Biochemist: The target is the stress-response A/B barrel domain-containing protein from Tremella mesenterica: MSYQHIVAFKLASPDLLPSFVEEFKTLSQNCLDKNGQRYIKSIRGGKQISPEGMDGGMQVVFIVEFDDKEHAGYYLDNDSAHADFKKLARVKYQVNGVFCLDFVEGQF

The starting binder is this nanobody, numbered sequentially along its chain: EVQLVESGGGLVQAGGSLRLSCAASGSISDIDVLGWYRQAPGKQRVVVASIIPEGFTYYSNSVKGRFTISRDNAKNTVYLQMNSLKPEDTAVYYCWLQGEDFPQYWGQGTQVTVSS

Co-folded model of the target and the binder:
Amino acid sequence: MSYQHIVAFKLASPDLLPSFVEEFKTLSQNCLDKNGQRYIKSIRGGKQISPEGMDGGMQVVFIVEFDDKEHAGYYLDNDSAHADFKKLARVKYQVNGVFCLDFVEGQF
Amino acid sequence: EVQLVESGGGLVQAGGSLRLSCAASGSISDIDVLGWYRQAPGKQRVVVASIIPEGFTYYSNSVKGRFTISRDNAKNTVYLQMNSLKPEDTAVYYCWLQGEDFPQYWGQGTQVTVSS
């Protein structure tokens, strides 16, 4: 069963959203396991467009798919490309809101 | 409560230099991003430069190569060295701080005026 990592972002400067999206998408190529192999199965995402007013100000959402919890843990805690992305999100893109949800498909 | 105190602004001729300082004080549990924004008359407040505790920096294209941001983590102080100043750099410069849980704080601003 695949592990799904949902993350939504709010940027202080929405003009930077297109370049932020391009930067986030590079993680599929730049995130490598200990053997130098890519391990992110997919990155999906889009602009927040719900009209219901329940979005918390989030502007963009991504869904990062992993094969298992072990790969998701490595991504979150150990991957240097992901760590570098988080620094860039802070200093260049000035992310000022983050929301995360993780789940395994079909598990309730 | 967080307070940000800027200093170092003033009047300078084109080509000159200024150094801005900003000290953060108050009830700050975890400071993350420190930086500088500026606002020219009739314009929006825009980012100039920012820095995180690890030393990573960002500069807007209009100041890259001319301005240098630095921080003293022990003093919770951020600096902006502004070289090769142009009349277009004339603005109120605001110190800016974001905490790790995303609270944002602003200084009162310091005027920088670059005469031609």

Structural biologist: Both the structures and the changes in binding are computed predictions, not measurements.

Biochemist: What does changing the binder's isoleucine 52 to valine, in CDR2, do?

Structural biologist: The variant is predicted to bind worse. Ile52 rests against the target's Lys87, Arg90 and Val91, while valine yields no reliable bound structure. The extra carbon may be needed to reach that helix.

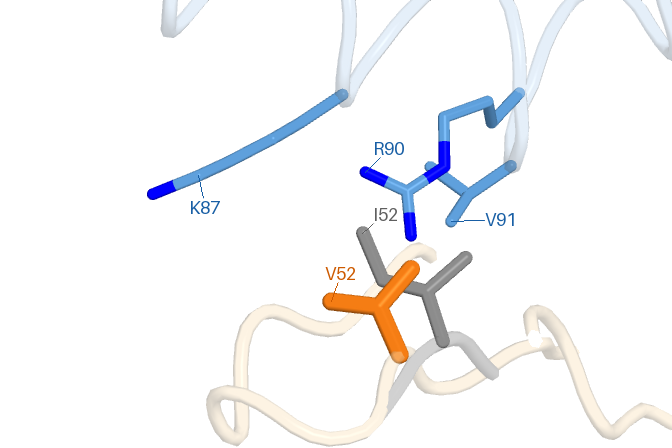
Isoleucine 52 to valine, with the old side chain gray, the new one orange, and target Lys87, Arg90 and Val91 blue. Here and below, any dashes link polar atoms that lie close in one sampled model; the text counts only contacts that most of the models share.

Biochemist: And next door, proline 53 to glutamate?

Structural biologist: It comes out ahead in the prediction and becomes the working design. Proline only grazes target Arg90, whereas glutamate forms a salt bridge with target Lys87. That charge pair probably helps, even though binder Glu54 loses its bridge to Arg90.

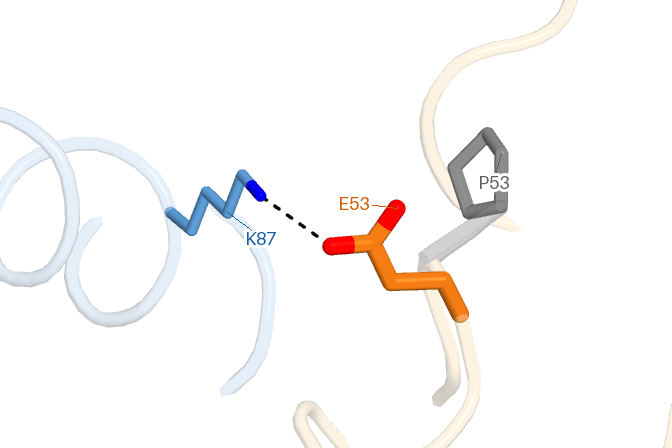
Proline 53 to glutamate beside target Lys87, with the old binder laid onto the new pose.

Biochemist: What about phenylalanine 102 to glutamate, in CDR3?

Structural biologist: The predicted effect is negative. The ring lies along the target from Val95 to Val98, but glutamate just brushes Asn96, and the bridge to target Lys87 disappears. This stretch seems to suit a broad, nonpolar partner.

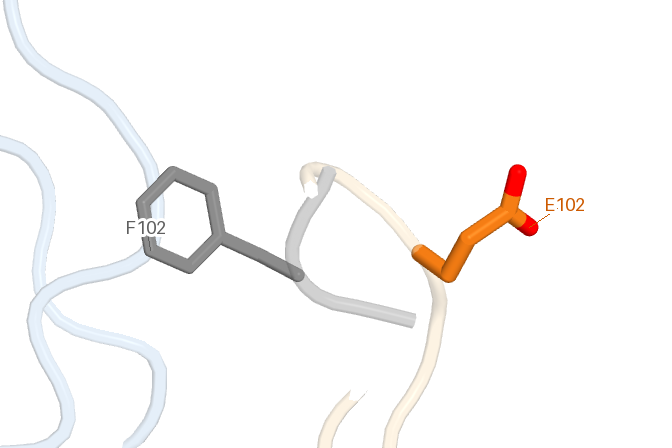
Phenylalanine 102 to glutamate, with the old binder laid onto the new pose.

Biochemist: How does tyrosine 58 to phenylalanine fare, in CDR2?

Structural biologist: It comes out about level in the prediction, so tyrosine stays. Either ring sits against target Val91 and Lys92, suggesting the hydroxyl adds little. Binder Trp96 loses contact with target Gln94 at no apparent cost.

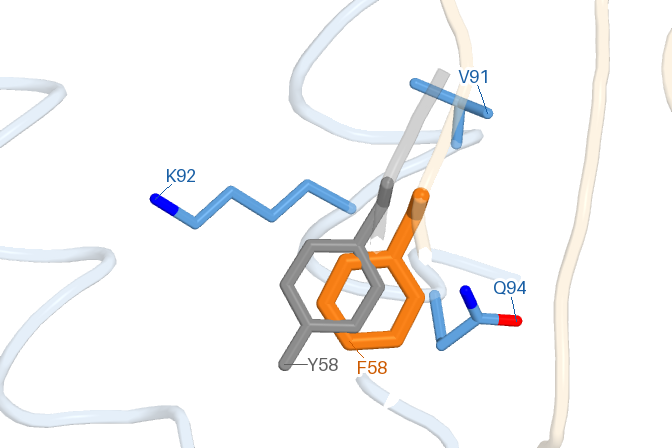
Tyrosine 58 to phenylalanine, with target Val91, Lys92 and Gln94.

Biochemist: In CDR1, valine 33 to phenylalanine?

Structural biologist: That is a poorer predicted binder. Valine touches target Arg90, and the ring reaches Val91 too. Arg90 gains hydrogen bonds to CDR3 but loses its contacts with binder Asp32 and Ile52, so the bulk may disturb the surrounding fit.

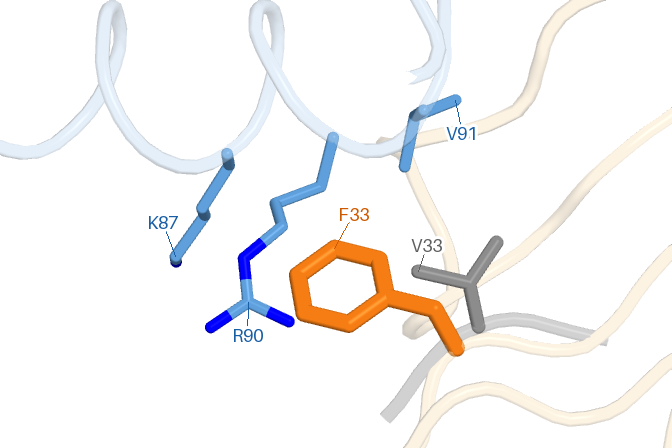
Valine 33 to phenylalanine, with target Lys87, Arg90 and Val91.

Biochemist: And phenylalanine 56 to tyrosine, in CDR2?

Structural biologist: It comes out behind in the prediction. Phenylalanine lies against target Asp84 and Lys87, while tyrosine meets Lys87 and Val91. Accommodating the hydroxyl may shift the ring along the helix.

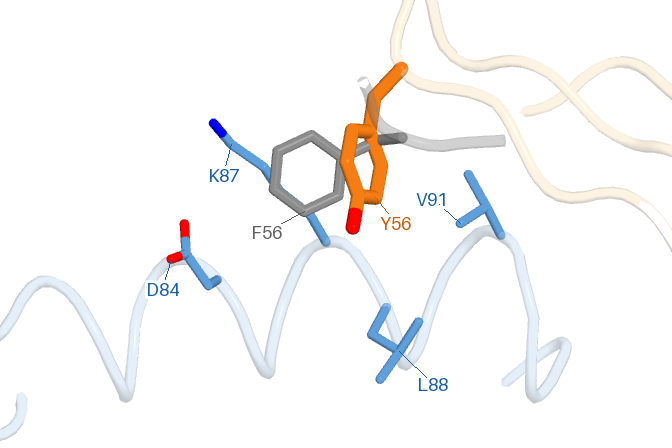
Phenylalanine 56 to tyrosine, with target Asp84, Lys87, Leu88 and Val91.

Biochemist: What about isoleucine 51 to valine, in the same loop?

Structural biologist: Predicted binding is essentially unchanged, and isoleucine stays. Both side chains only skim target Val91, so there is probably little to lose by trimming.

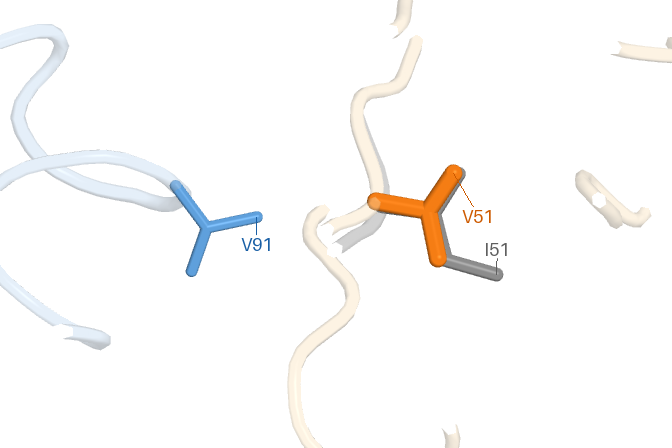
Isoleucine 51 to valine, with target Val91.

Biochemist: In CDR3, glutamine 98 to isoleucine?

Structural biologist: This variant is predicted to bind worse. Both residues touch target Asn96, but isoleucine's hydrocarbon side chain cannot replace glutamine's hydrogen bond to the backbone of target Val95. That likely contributes, as may the loss of the bridge to target Lys87.

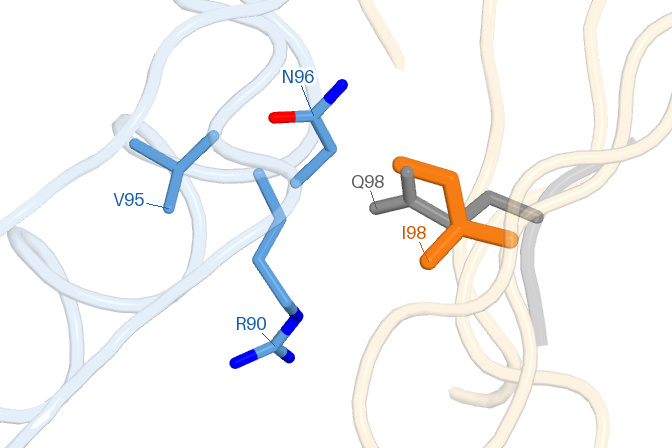
Glutamine 98 to isoleucine, with target Arg90, Val95 and Asn96.

Biochemist: What happens with isoleucine 51 to tryptophan, tyrosine 58 to arginine and phenylalanine 102 to histidine together?

Structural biologist: The predicted effect is strongly negative, and no dependable complex emerges. The changes add bulk near target Val91, put positive charge near target Lys92, and make the ring along target Val95 to Val98 smaller and more polar. Any could be responsible.

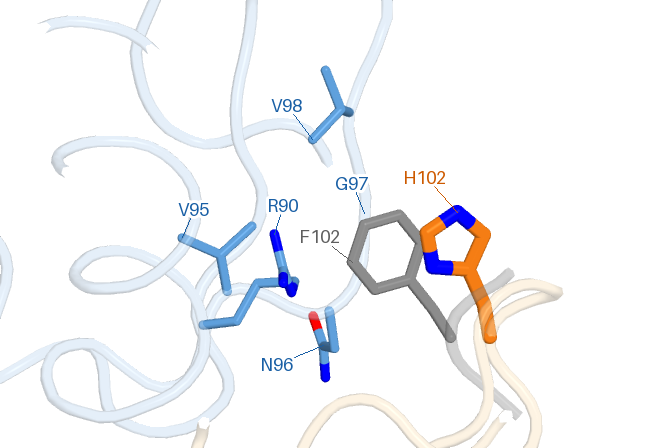
Phenylalanine 102 to histidine, with the variant laid onto the earlier pose beside target Arg90 and Val95 to Val98.

Biochemist: And phenylalanine 56 to serine?

Structural biologist: It is a far poorer predicted binder. The ring's packing against target Asp84 and Lys87 gives way to glancing contact with Lys87 and Val91, and the Lys87 salt bridge passes from binder Glu53 to Glu54. Serine is probably too small and polar to cover this surface.

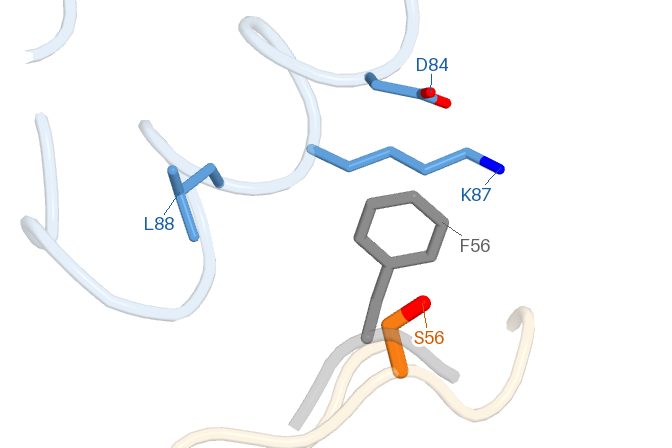
Phenylalanine 56 to serine, with target Asp84, Lys87 and Leu88.

Biochemist: How about aspartate 32 to tyrosine, in CDR1, with isoleucine 51 to leucine and phenylalanine 56 to histidine?

Structural biologist: Together they come out behind in the prediction. Tyrosine keeps aspartate's packing against target Arg90 but not its salt bridge, leucine still only grazes target Val91, and histidine touches target Lys87 without Asp84. Their effects cannot be separated.

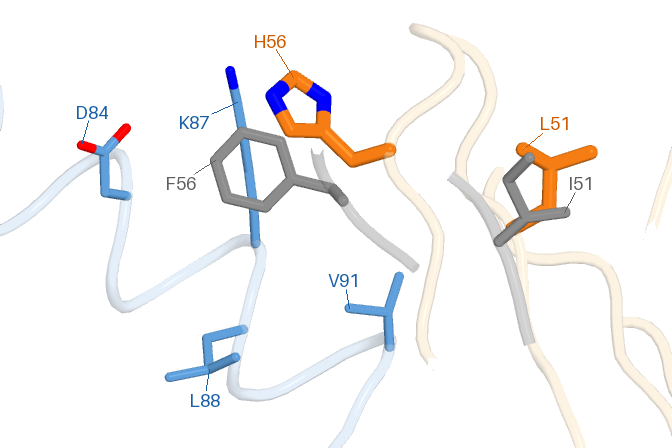
Phenylalanine 56 to histidine and isoleucine 51 to leucine, with target Asp84, Lys87, Leu88 and Val91.

Biochemist: And glutamate 53 to leucine and threonine 57 to arginine in CDR2, plus tryptophan 96 to tyrosine in CDR3?

Structural biologist: That variant is predicted to bind far worse and cannot be placed reliably on the target. Leucine cannot form glutamate's bridge to target Lys87, but replacing the threonine near target Val91 or the tryptophan against target Gln94 could also matter.

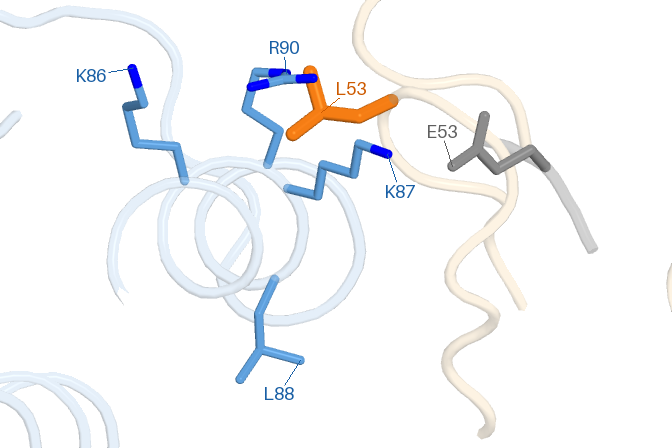
Glutamate 53 to leucine, with the variant laid onto the earlier pose beside target Lys86, Lys87, Leu88 and Arg90.

Biochemist: What does serine 50 to alanine do, in CDR2?

Structural biologist: Its predicted effect is negative. Serine hydrogen-bonds to the backbone of target Val91, whereas alanine merely leans on that residue. Binder Tyr37 switches its hydrogen bond there from target Gln94, and the bridge to target Lys87 goes. The serine hydroxyl may help align CDR2.

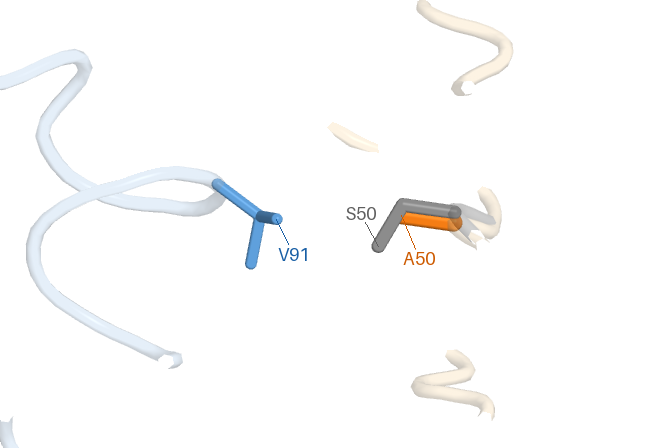
Serine 50 to alanine beside target Val91, with the old binder laid onto the new pose.

Biochemist: How do isoleucine 51 to threonine, phenylalanine 56 to alanine and tyrosine 58 to lysine fare together?

Structural biologist: The variant comes out far behind in the prediction, with no trustworthy bound structure. Losing the ring against target Asp84 and Lys87 is a plausible cause, given serine's result at binder position 56, but threonine near target Val91 and lysine near target Lys92 may contribute.

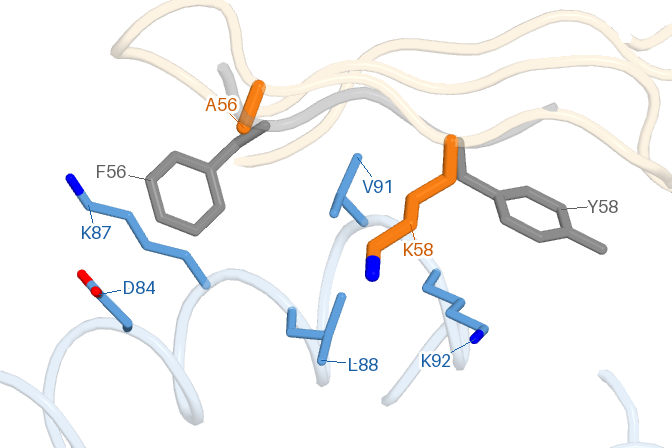
Tyrosine 58 to lysine and phenylalanine 56 to alanine, with the variant laid onto the earlier pose beside target Asp84, Lys87, Leu88, Val91 and Lys92.

Biochemist: And tyrosine 58 to glycine?

Structural biologist: The predicted effect is roughly neutral, so tyrosine stays. Packing against target Val91 and Lys92 nearly vanishes, and target Arg90 trades its salt bridge with binder Asp32 for a hydrogen bond to binder Ile31's backbone. Perhaps the ring contributes little, or the rearrangement compensates.

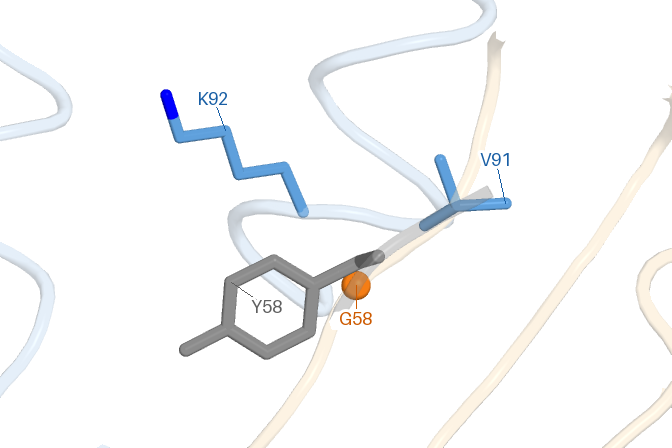
Tyrosine 58 to glycine, with target Val91 and Lys92.

Biochemist: In CDR3, glycine 99 to arginine?

Structural biologist: It is a better predicted binder and becomes the working design. Glycine has no steady target contact, while arginine's backbone hydrogen-bonds to target Arg90. Binder Ile31's backbone does too, as Asp32 loses its bridge. The gain may reflect loop shape more than the added charge.

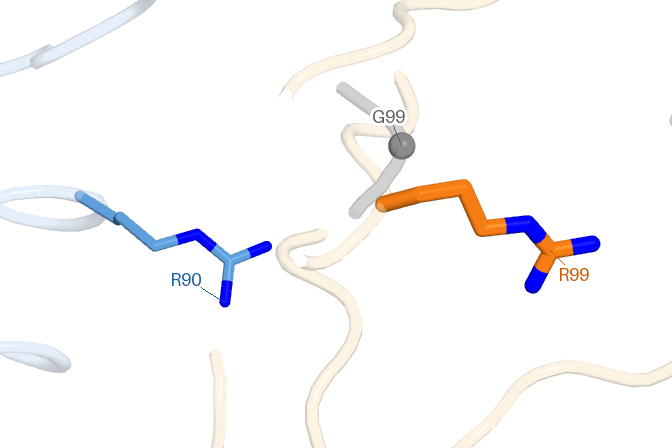
Glycine 99 to arginine, with target Arg90.

Biochemist: And phenylalanine 56 to isoleucine?

Structural biologist: It is predicted to bind worse. Contact shifts from target Asp84 and Lys87 to Lys87 and Val91. A branched hydrocarbon apparently cannot stand in for the flat ring.

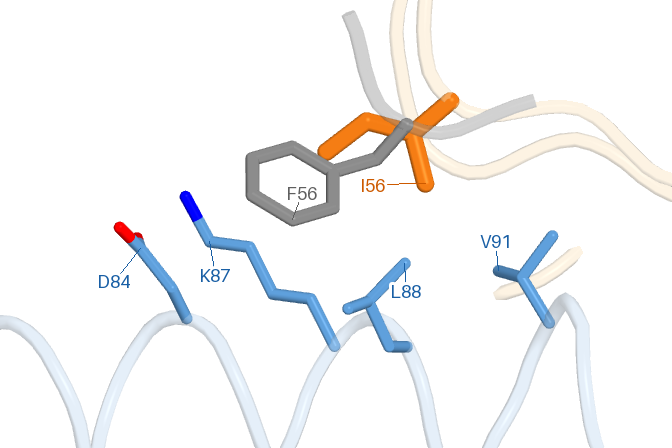
Phenylalanine 56 to isoleucine, with target Asp84, Lys87, Leu88 and Val91.

Biochemist: What about isoleucine 31 to glycine, glycine 55 to aspartate and proline 103 to threonine, one in each CDR?

Structural biologist: The predicted effect is positive, and all three are kept. Position 31 retains its backbone hydrogen bond to target Arg90, and the others do not consistently touch the target before or after. Binder Ser50 gains packing against target Val91, but the contacts do not clearly explain the result.

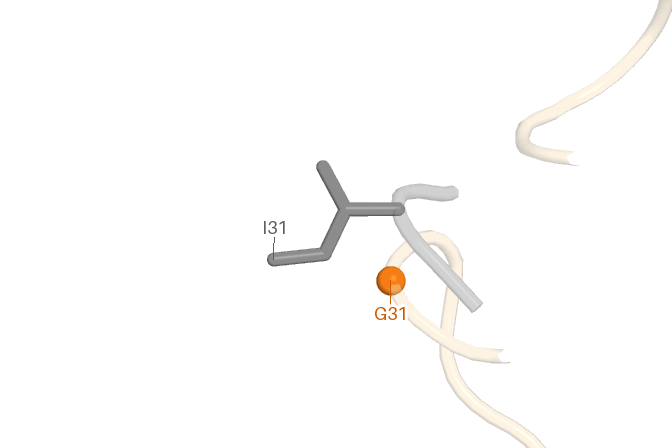
Isoleucine 31 to glycine in close-up.

Biochemist: Which design is best overall?

Structural biologist: That one, a far better predicted binder than the start, carrying Gly31, Glu53, Asp55, Arg99 and Thr103: EVQLVESGGGLVQAGGSLRLSCAASGSISDGDVLGWYRQAPGKQRVVVASIIEEDFTYYSNSVKGRFTISRDNAKNTVYLQMNSLKPEDTAVYYCWLQREDFTQYWGQGTQVTVSS

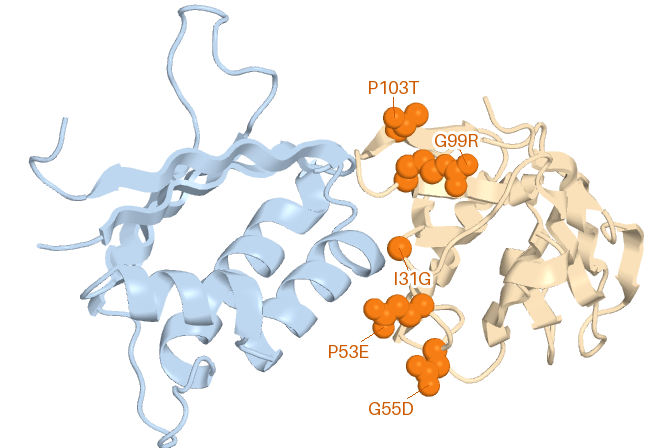
The final complex, with the target pale blue, the binder pale orange and the changed side chains as orange spheres.

Biochemist: So what does this target want from a binder?

Structural biologist: Along the target's helix, the predictions favor the binder's acidic Glu53 opposite target Lys87, nonpolar packing from binder Ile52 and Phe56, a compact Val33, and Ser50's hydroxyl at target Val91's backbone. Target Arg90 can be held by backbone hydrogen bonds from CDR1 and CDR3 without a salt bridge. Along target Val95 to Val98, the predictions favor binder Gln98's hydrogen bonding and Phe102's ring.

Binder positions 51 and 58 tolerate the single changes tried. The predictions disfavor replacing Phe56, shortening Ile52, putting a ring at 33 or an acid at 102, and removing the polar groups at 50 and 98.